Q: What surface of the target, the bacterial energy transducer TonB, does this nanobody cover?

A: A helix and neighbouring loops. Structures and binding outcomes here are all computed predictions, not measurements.

Q: The TonB sequence is: METDLQGGGGIGIGGGGAGDERRSWYSRMISRQLEDELKRAKRLQGKDYRVVAQIWFGPTGAVSRVQLDKGTGDVELDEALRQEIMQVTLREVLPGDIPQPVRLRVVSR
The starting nanobody is: QVQLQESGGGLVQAGGSLRLSCAASGSDISRYITTWYRQAPGKQREWVATMFPLGLKPYASSVEGRFTLSRDNAKNTVYLQMNSLKPEDTAVYYCNLATFARSYWGQGTQVTVSS

Computed backbone of the complex, before any changes:
């Protein structure tokens, strides 16, 4: 076995499978913060939307890219959603082994 | 550049307690996301708990209420206090320090809980 880092014997630590509960926790944390911030965005108040967003986070926790899987049908609302999500910075930084983009359902109210 | 040493494992009766330590050298542990994992023989590695730099401390549902994270910055160490231990807590426990780009692992410390 060969690693870039001296961890310890027995480092056959794979990704994903052992991390399901951990990934779920991160997803819920991101969703909660996003929901809170979007509810306070004046450009989105009174609007109805239900979309899935793919969100990339940079090393500081700031959103670096947003892509909506399917728009709302309203180009101006779609742009407002993307712009508001782009302004988010996570309170805690994600570890680099959390898969990106993070895919989240974004719903009004 | 960063090195980790887990310690504090051992043999304990069910209902007992142990405190694991993850001591770091080469960097300030408070700037890292510190995560404990465990792996029992023949099983996949399981997430146990995470300490974020700003103090958020999520736990796996199987250990919540029994395990507690803490950090001593002066000793550059994160602790996992394990109370009310059960035979199913038997595993090698690993400490991981991570940033967005990098992670570091210790060699693990064995915890054995006898019934």
């Amino acid at each position: 076995m060969e690693t870039d880092l001296q961890g310890g014997g027995g480092i056959g630590i794979g990704g994903g499978g052992a991390g399901d509960e951990r990934r779920s926790w991160y997803s819920r944390m991101i969703s909660r913060q996003l929901e809170d911030e979007l509810k306070r965005a004046k450009r989105l108040q009174g609007k109805d939307y239900r979309v899935v967003a793919q969100i990339w986070f940079g090393p500081t926790g700031a959103v670096s890219r947003v892509q909506l899987d399917k728009g709302t049908g309203d180009v101006e609302l779609d742009e407002a959603l993307r712009q508001e999500i782009m302004q988010v910075t996570l309170r805690e930084v994600l570890p680099g082994d959390i898969p990106q983009p993070v895919r989240l359902r974004v719903v009004s109210r | 550049q960063v090195q980790l040493q887990e310690s504090g494992g051992g043999l304990v009766q069910a209902g007992g307690s142990l405190r694991l330590s993850c001591a770091a050298s080469g960097s300030d542990i408070s700037r890292y996301i510190t995560t404990w994992y465990r792996q029992a023989p023949g099983k996949q590695r399981e997430w146990v708990a995470t300490m974020f730099p700003l103090g958020l401390k999520p736990y796996a549902s199987s250990v919540e209420g029994r395990f507690t994270l803490s950090r001593d910055n002066a000793k550059n160490t994160v602790y996992l206090q394990m109370n009310s231990l059960k035979p199913e807590d038997t595993a090698v426990y690993y400490c991981n320090l991570a940033t967005f780009a990098r992670s570091y692992w210790g060699q693990g410390t064995q915890v054995t809980v006898s019934s």
Numbering is sequential along each chain, not an antibody scheme. Each round changes the reference, the best nanobody so far.

The first puts methionine in place of Ile33, which rests on TonB's Pro95, and tyrosine in place of Leu54, which lies against TonB's Glu92 and hydrogen-bonds to it through the backbone. Is affinity gained or lost?

A: Lost, in the prediction. Met33 also reaches TonB's Leu94 and Tyr54 keeps the Glu92 contacts, so the contacts don't explain the loss.

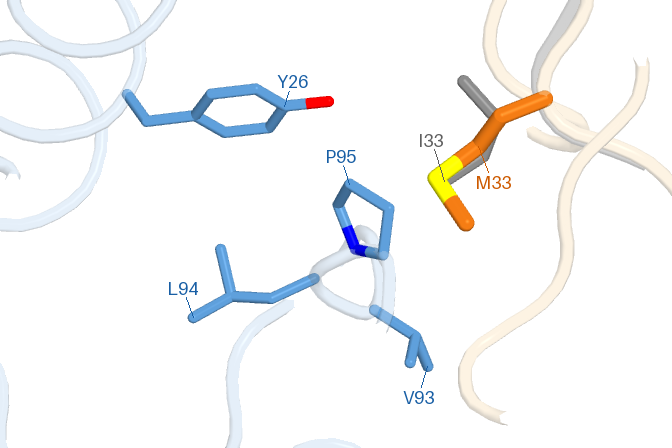
Methionine in place of Ile33 near TonB's Leu94 and Pro95, with the old side chain gray, the new orange and target residues blue. Each close-up shows one of several predicted models, with close polar atoms joined by dashes; the text goes by what most predictions agree on, which may be fewer bonds.

Q: Take phenylalanine in place of both Ile33 and Leu56, a CDR2 residue touching TonB's Trp25 and Glu92. Does binding stay about equal?

A: No, it is predicted to be far worse. No reliable pose emerges; two rigid rings may be too bulky here.

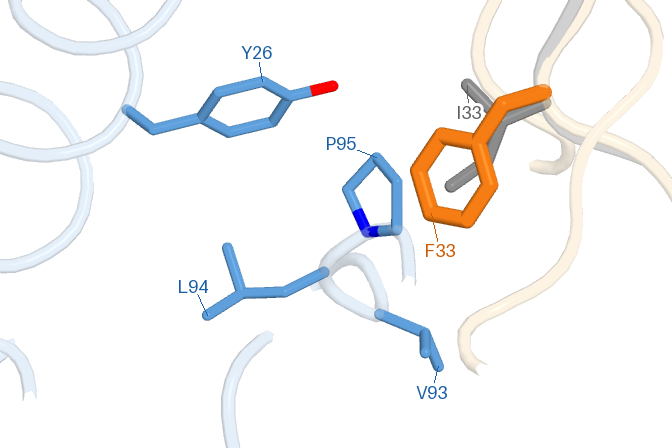
Phenylalanine in place of Ile33, overlaid on the earlier pose near TonB's Tyr26 and Pro95.

Q: Is methionine in place of Leu56 worth making, with tyrosine in place of Thr99, whose CDR3 backbone bonds to that of TonB's Gly96?

A: No, expect much weaker binding. The complex is uncertain, and either change could be responsible.

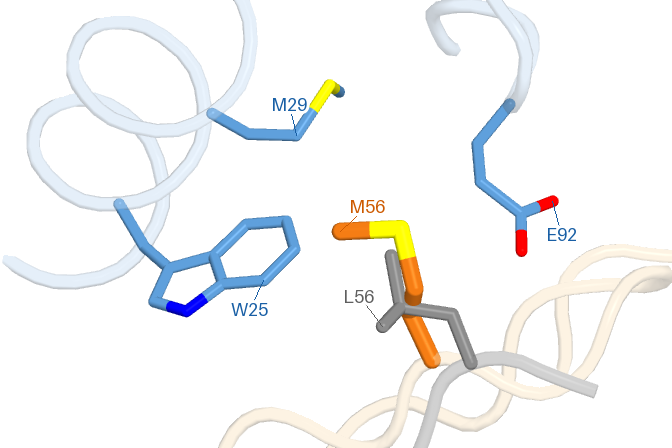
Methionine in place of Leu56 near TonB's Trp25, Met29 and Glu92.

Q: How about phenylalanine in place of Thr35 and Pro58, valine in place of Thr50, and leucine in place of Phe52? Both threonines graze TonB's Arg22, and Thr50 also its Tyr26. Pro58 meets its Trp25, and Phe52 its Trp25, Tyr26 and Glu92.

A: Poor: predicted binding falls sharply, with no dependable pose. The added rings may crowd the helix.

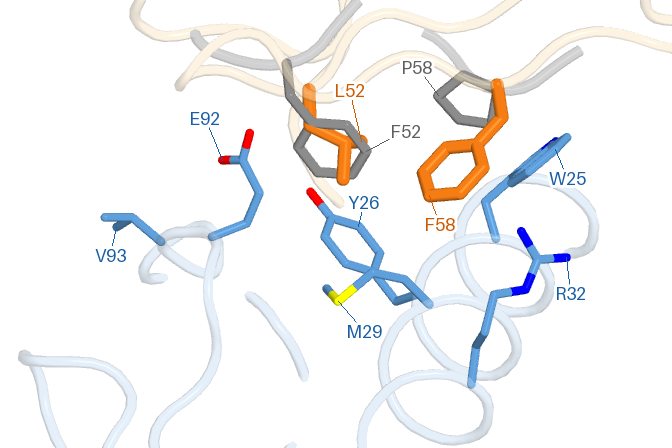
Leucine in place of Phe52 and phenylalanine in place of Pro58 near TonB's Trp25 and Tyr26.

Q: True or false: isoleucine in place of Thr99, the backbone partner of TonB's Gly96, strengthens binding.

A: False; modelled binding is far weaker, and the pose is unresolved. Isoleucine has the same backbone groups, so threonine's small polar side chain may help shape CDR3.

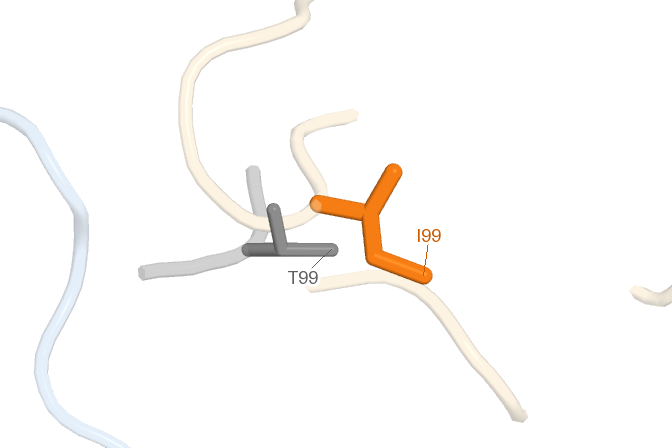
Isoleucine in place of Thr99, with no target residue close enough to draw.

Q: Would the grip loosen with aspartate in place of Phe52, against TonB's helix, and arginine in place of Thr99, by its Gly96?

A: Yes, greatly, by prediction. No trustworthy pose remains. Aspartate probably suits neither TonB's aromatic rings nor its acidic Glu92, though losing Thr99 could suffice.

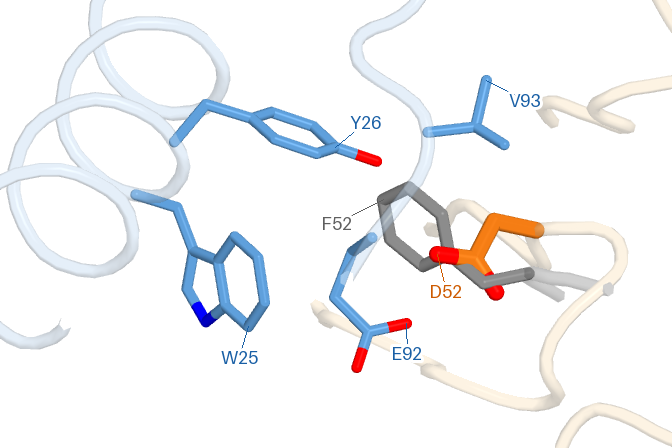
Aspartate in place of Phe52 near TonB's Trp25, Tyr26 and Glu92.

Q: Now glutamate in place of Phe52, isoleucine in place of Pro53, aspartate in place of Ser103 and lysine in place of Tyr104. Pro53 grazes TonB's Glu92, and the latter two have no steady contact. Gain or loss?

A: A large predicted loss, without a settled pose. An acid replacing the ring at 52 is again a suspect, though not isolated.

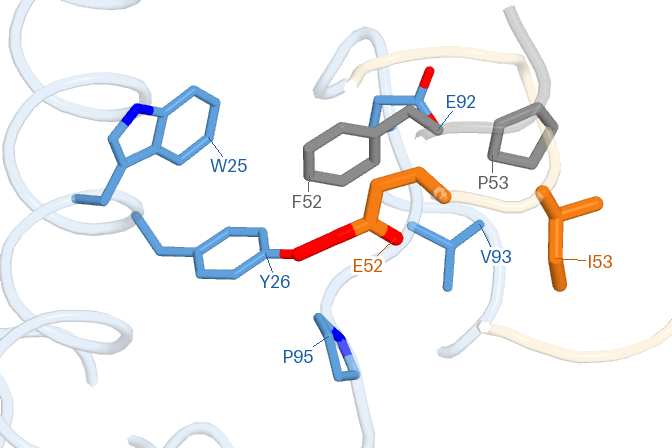
Glutamate in place of Phe52 and isoleucine in place of Pro53 near TonB's Trp25 and Glu92.

Q: Phe100 rests on TonB's Pro59 and pairs backbones with its Gly96. With tyrosine in place of Phe100, is binding about equal?

A: No, it is predicted to be better, and this becomes the reference. The pose shifts. Tyr100 keeps those contacts, adds TonB's Gly58 and Val93, and hydrogen-bonds to the backbone of its Phe57. Either the hydroxyl or the broader packing may help.

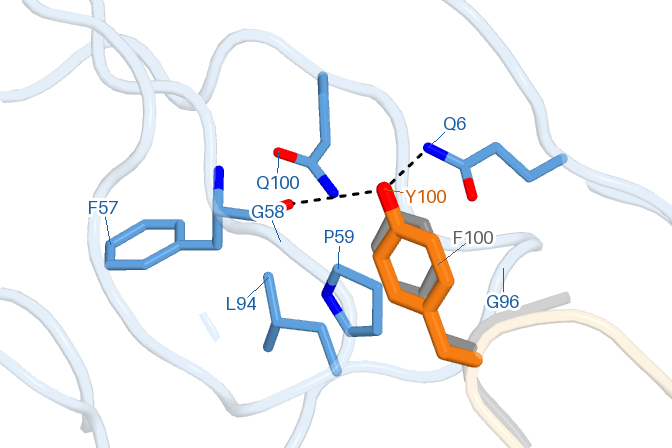
Tyrosine in place of Phe100 near TonB's Phe57, Pro59 and Gly96.

Q: Is phenylalanine in place of that well-connected Tyr100 worthwhile, with methionine in place of Thr34, valine in place of Ala101 and glycine in place of Arg102? Of those three, only Ala101 even brushes TonB, at Gln6.

A: No, its predicted binding is weaker. Phe100 keeps TonB's Gly58 and Pro59 but loses Val93 and both hydrogen bonds, perhaps because its altered neighbours reshape CDR3.

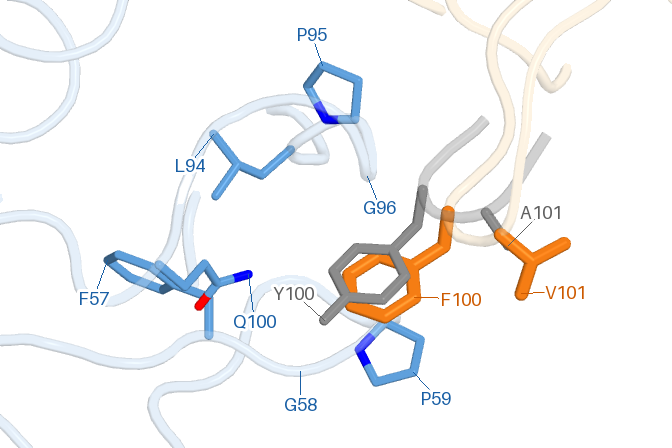
Phenylalanine in place of Tyr100 and valine in place of Ala101 near TonB's Pro59 and Gly96.

Q: How does leucine in place of Pro53 look, with isoleucine in place of Leu54, methionine in place of Tyr100 and tyrosine in place of Ser103? The first two adjoin TonB's Glu92, Tyr100 covers its Pro59, and Ser103 lacks a steady partner.

A: Poor; computed binding drops steeply, and the pose is unreliable. Losing the ring at 100 may contribute.

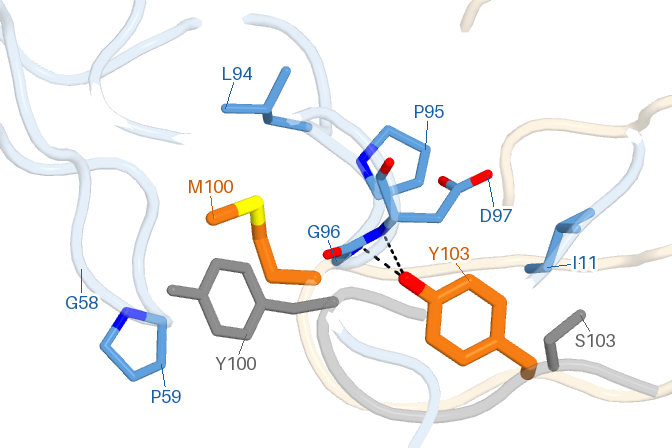
Methionine in place of Tyr100 and tyrosine in place of Ser103 near TonB's Ile11, Pro59 and Gly96.

Q: True or false: arginine in place of Pro53, which skims TonB's Glu92, strengthens binding.

A: False; predicted binding is essentially unchanged, so the reference stays. Despite their opposite charges, Arg53 only skims Glu92 too.

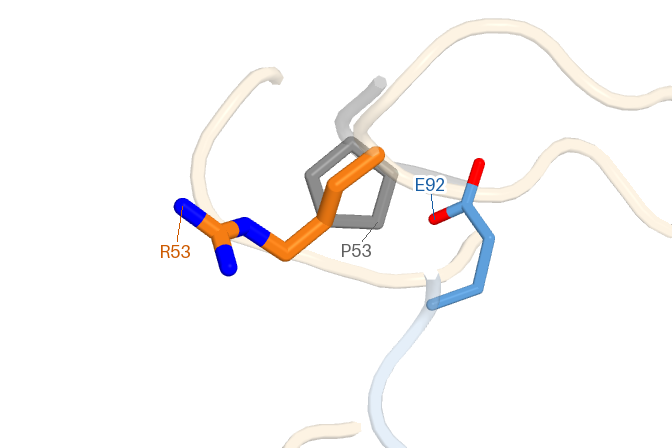
Arginine in place of Pro53 near TonB's Glu92.

Q: Would the grip loosen with leucine in place of Phe52 and glycine in place of Pro58, both of which lean on TonB's Trp25?

A: No, it is expected to tighten, and both changes carry forward. Leu52 retains TonB's Trp25, Tyr26 and Glu92, while the new glycine hardly touches Trp25. The nanobody's Thr50 now meets Trp25 and its Leu56 reaches TonB's Met29, although Tyr100 loses its bond to Phe57. Smaller residues may let CDR2 settle against the helix.

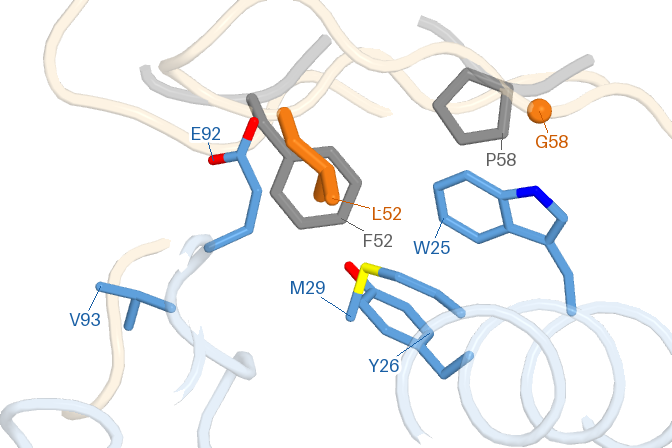
Leucine in place of Phe52 and glycine in place of Pro58 near TonB's Trp25, Tyr26 and Met29.

Q: Consider tyrosine in place of the nanobody's Leu52, Leu56 and Gly58, all around TonB's Trp25, plus valine in place of Tyr100, on its Pro59. Gain or loss?

A: A heavy predicted loss, with no credible pose. Three rings may overfill the space by the helix, while valine offers Pro59 less surface.

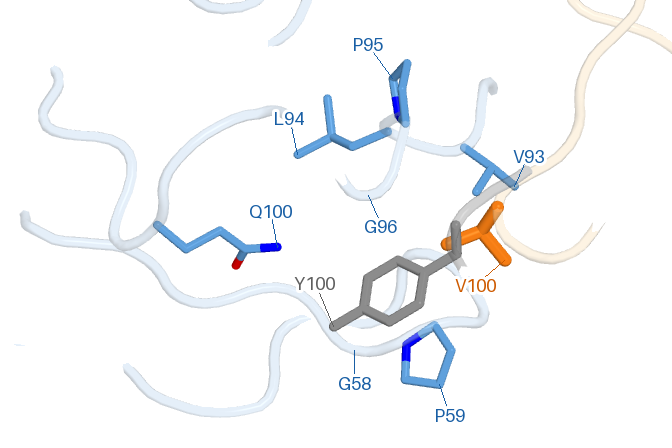
Valine in place of Tyr100 near TonB's Gly58, Pro59 and Gly96.

Q: Tyr100 now contacts TonB's Gly58, Pro59 and Gly96. With just phenylalanine in place of Tyr100, is binding about equal?

A: Yes, in the model, and the reference stays. Phe100 keeps all three partners. With the bond to TonB's Phe57 already gone, the hydroxyl seems dispensable.

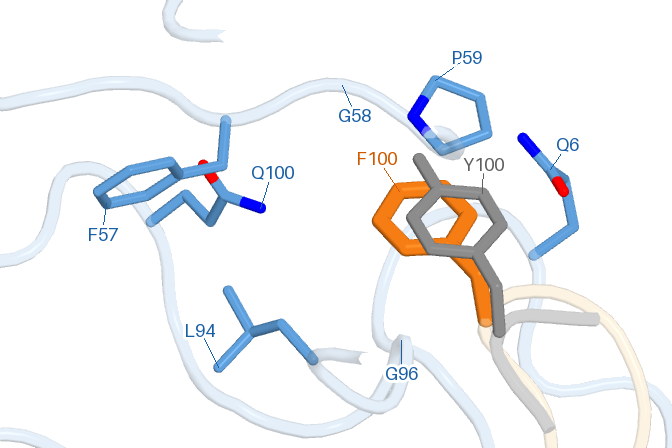
Phenylalanine in place of Tyr100 near TonB's Gly58, Pro59 and Gly96.

Q: Is isoleucine in place of Leu52 worth making, with methionine in place of Leu56, histidine in place of Tyr59 and leucine in place of Ala98? The two leucines being replaced sit on TonB's helix, Tyr59 brushes its Glu21, and Ala98 has no steady contact.

A: No, predicted binding is far worse. Met56 keeps its partners and Leu98 gains TonB's Leu5 and Pro95, but Ile52 loses TonB's Tyr26, His59 its Glu21, and Tyr100 its Gly58. Isoleucine's earlier branching may fit poorly, though no change is isolated.

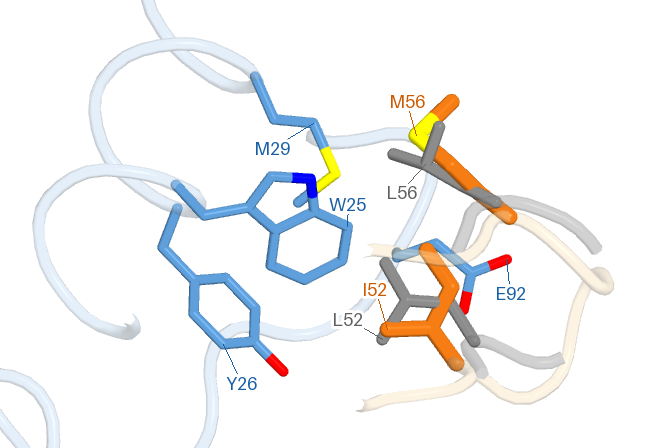
Isoleucine in place of Leu52 and methionine in place of Leu56 near TonB's Trp25, Tyr26 and Met29.

Q: How about isoleucine in place of the nanobody's Gly58, at the edge of TonB's Trp25, and threonine in place of Tyr100, on its Pro59?

A: Poor: expected binding is much weaker and the pose doubtful. Added bulk at 58 and a missing ring at 100 are both plausible causes.

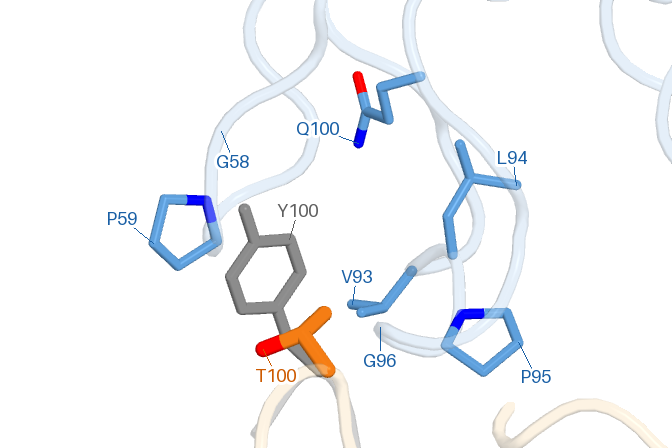
Threonine in place of Tyr100, overlaid on the earlier pose near TonB's Pro59 and Gly96.

Q: Take valine in place of Ile29, arginine in place of Pro53, phenylalanine in place of Tyr100 and asparagine in place of Arg102. Pro53 skims TonB's Glu92, Tyr100 covers its Gly58 and Pro59, and the others lack steady contacts. True or false: binding strengthens.

A: True, in the prediction, and all four enter the reference. Arg53 bonds through its backbone to TonB's Glu92, Phe100 adds Val93, and Thr99 regains its backbone bond to Gly96, though Leu56 loses Met29. Val29 and Asn102 make no steady contact. Arg53 and Phe100 were each neutral alone in earlier settings, so the gain may depend on the combination.

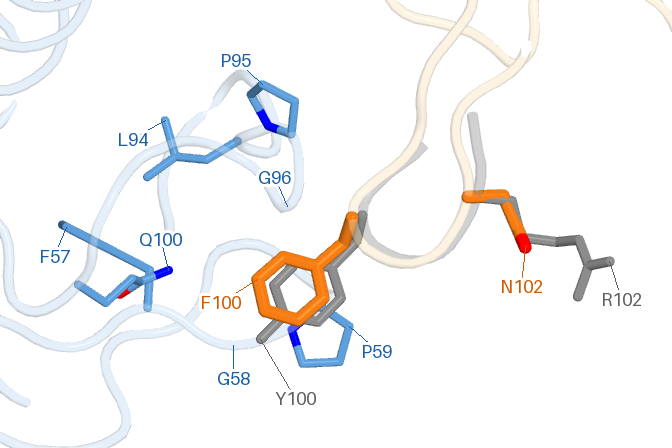
Phenylalanine in place of Tyr100 and asparagine in place of Arg102 near TonB's Pro59 and Gly96.

Q: Would the grip loosen with methionine in place of Leu54, phenylalanine in place of Leu56, leucine in place of Phe100 and alanine in place of Ser103? Leu54 touches TonB's Arg91 and Glu92, Leu56 its Trp25, Phe100 its Gly58, Pro59 and Val93, and Ser103 nothing steadily.

A: Yes, the modelled grip loosens. Phe56 still meets TonB's Trp25, but Leu100 loses Gly58 and Val93, and Met54 stops packing against Glu92. Backbone bonds survive, so thinner packing at these sites may be the cause, despite gains elsewhere.

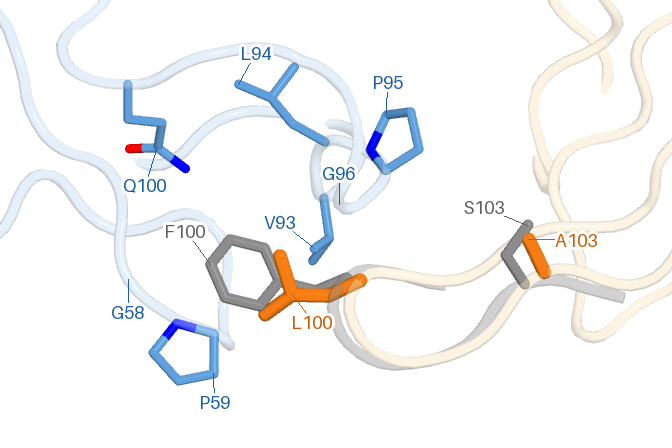
Leucine in place of Phe100 and alanine in place of Ser103 near TonB's Pro59 and Val93.

Q: Which design comes out best?

A: The one with Val29, Leu52, Arg53, Gly58 and Asn102, and position 100 back at phenylalanine. It has a confident modelled interface and is predicted to bind far better than the start.

Its sequence is: QVQLQESGGGLVQAGGSLRLSCAASGSDVSRYITTWYRQAPGKQREWVATMLRLGLKGYASSVEGRFTLSRDNAKNTVYLQMNSLKPEDTAVYYCNLATFANSYWGQGTQVTVSS

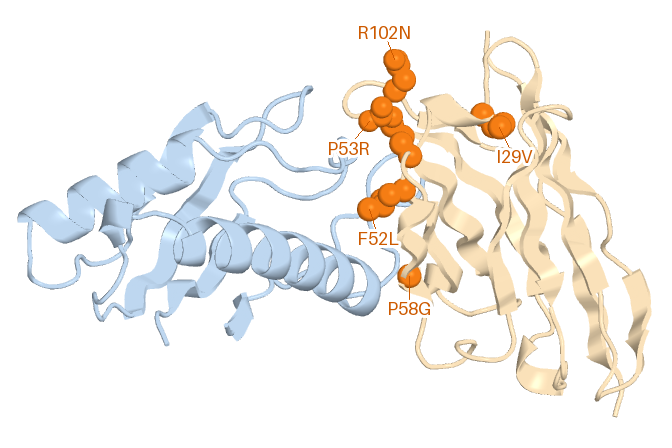
The final complex, with TonB pale blue, the nanobody pale orange and side chains differing from the start as orange spheres.

Q: What does TonB want from a binder?

A: Around its helical Trp25 and Tyr26, the predictions favor compact nonpolar packing from Leu52 and Leu56, supported by Thr50, with glycine at 58. Its Glu92 takes backbone hydrogen bonds from positions 53 and 54, and its Pro95 supports Ile33. In CDR3 they favor Thr99 and an aromatic ring at 100, both pairing backbones with TonB's Gly96, the ring covering its Gly58, Pro59 and Val93. The framework's Tyr37, Trp47 and Ser61 engage TonB's Glu21 and Arg22 but were never varied.

The predictions argue against replacing Thr99 with larger residues and, on evidence from combined changes only, against acids at 52, bulk at 33 or 58, and nonaromatic residues at 100.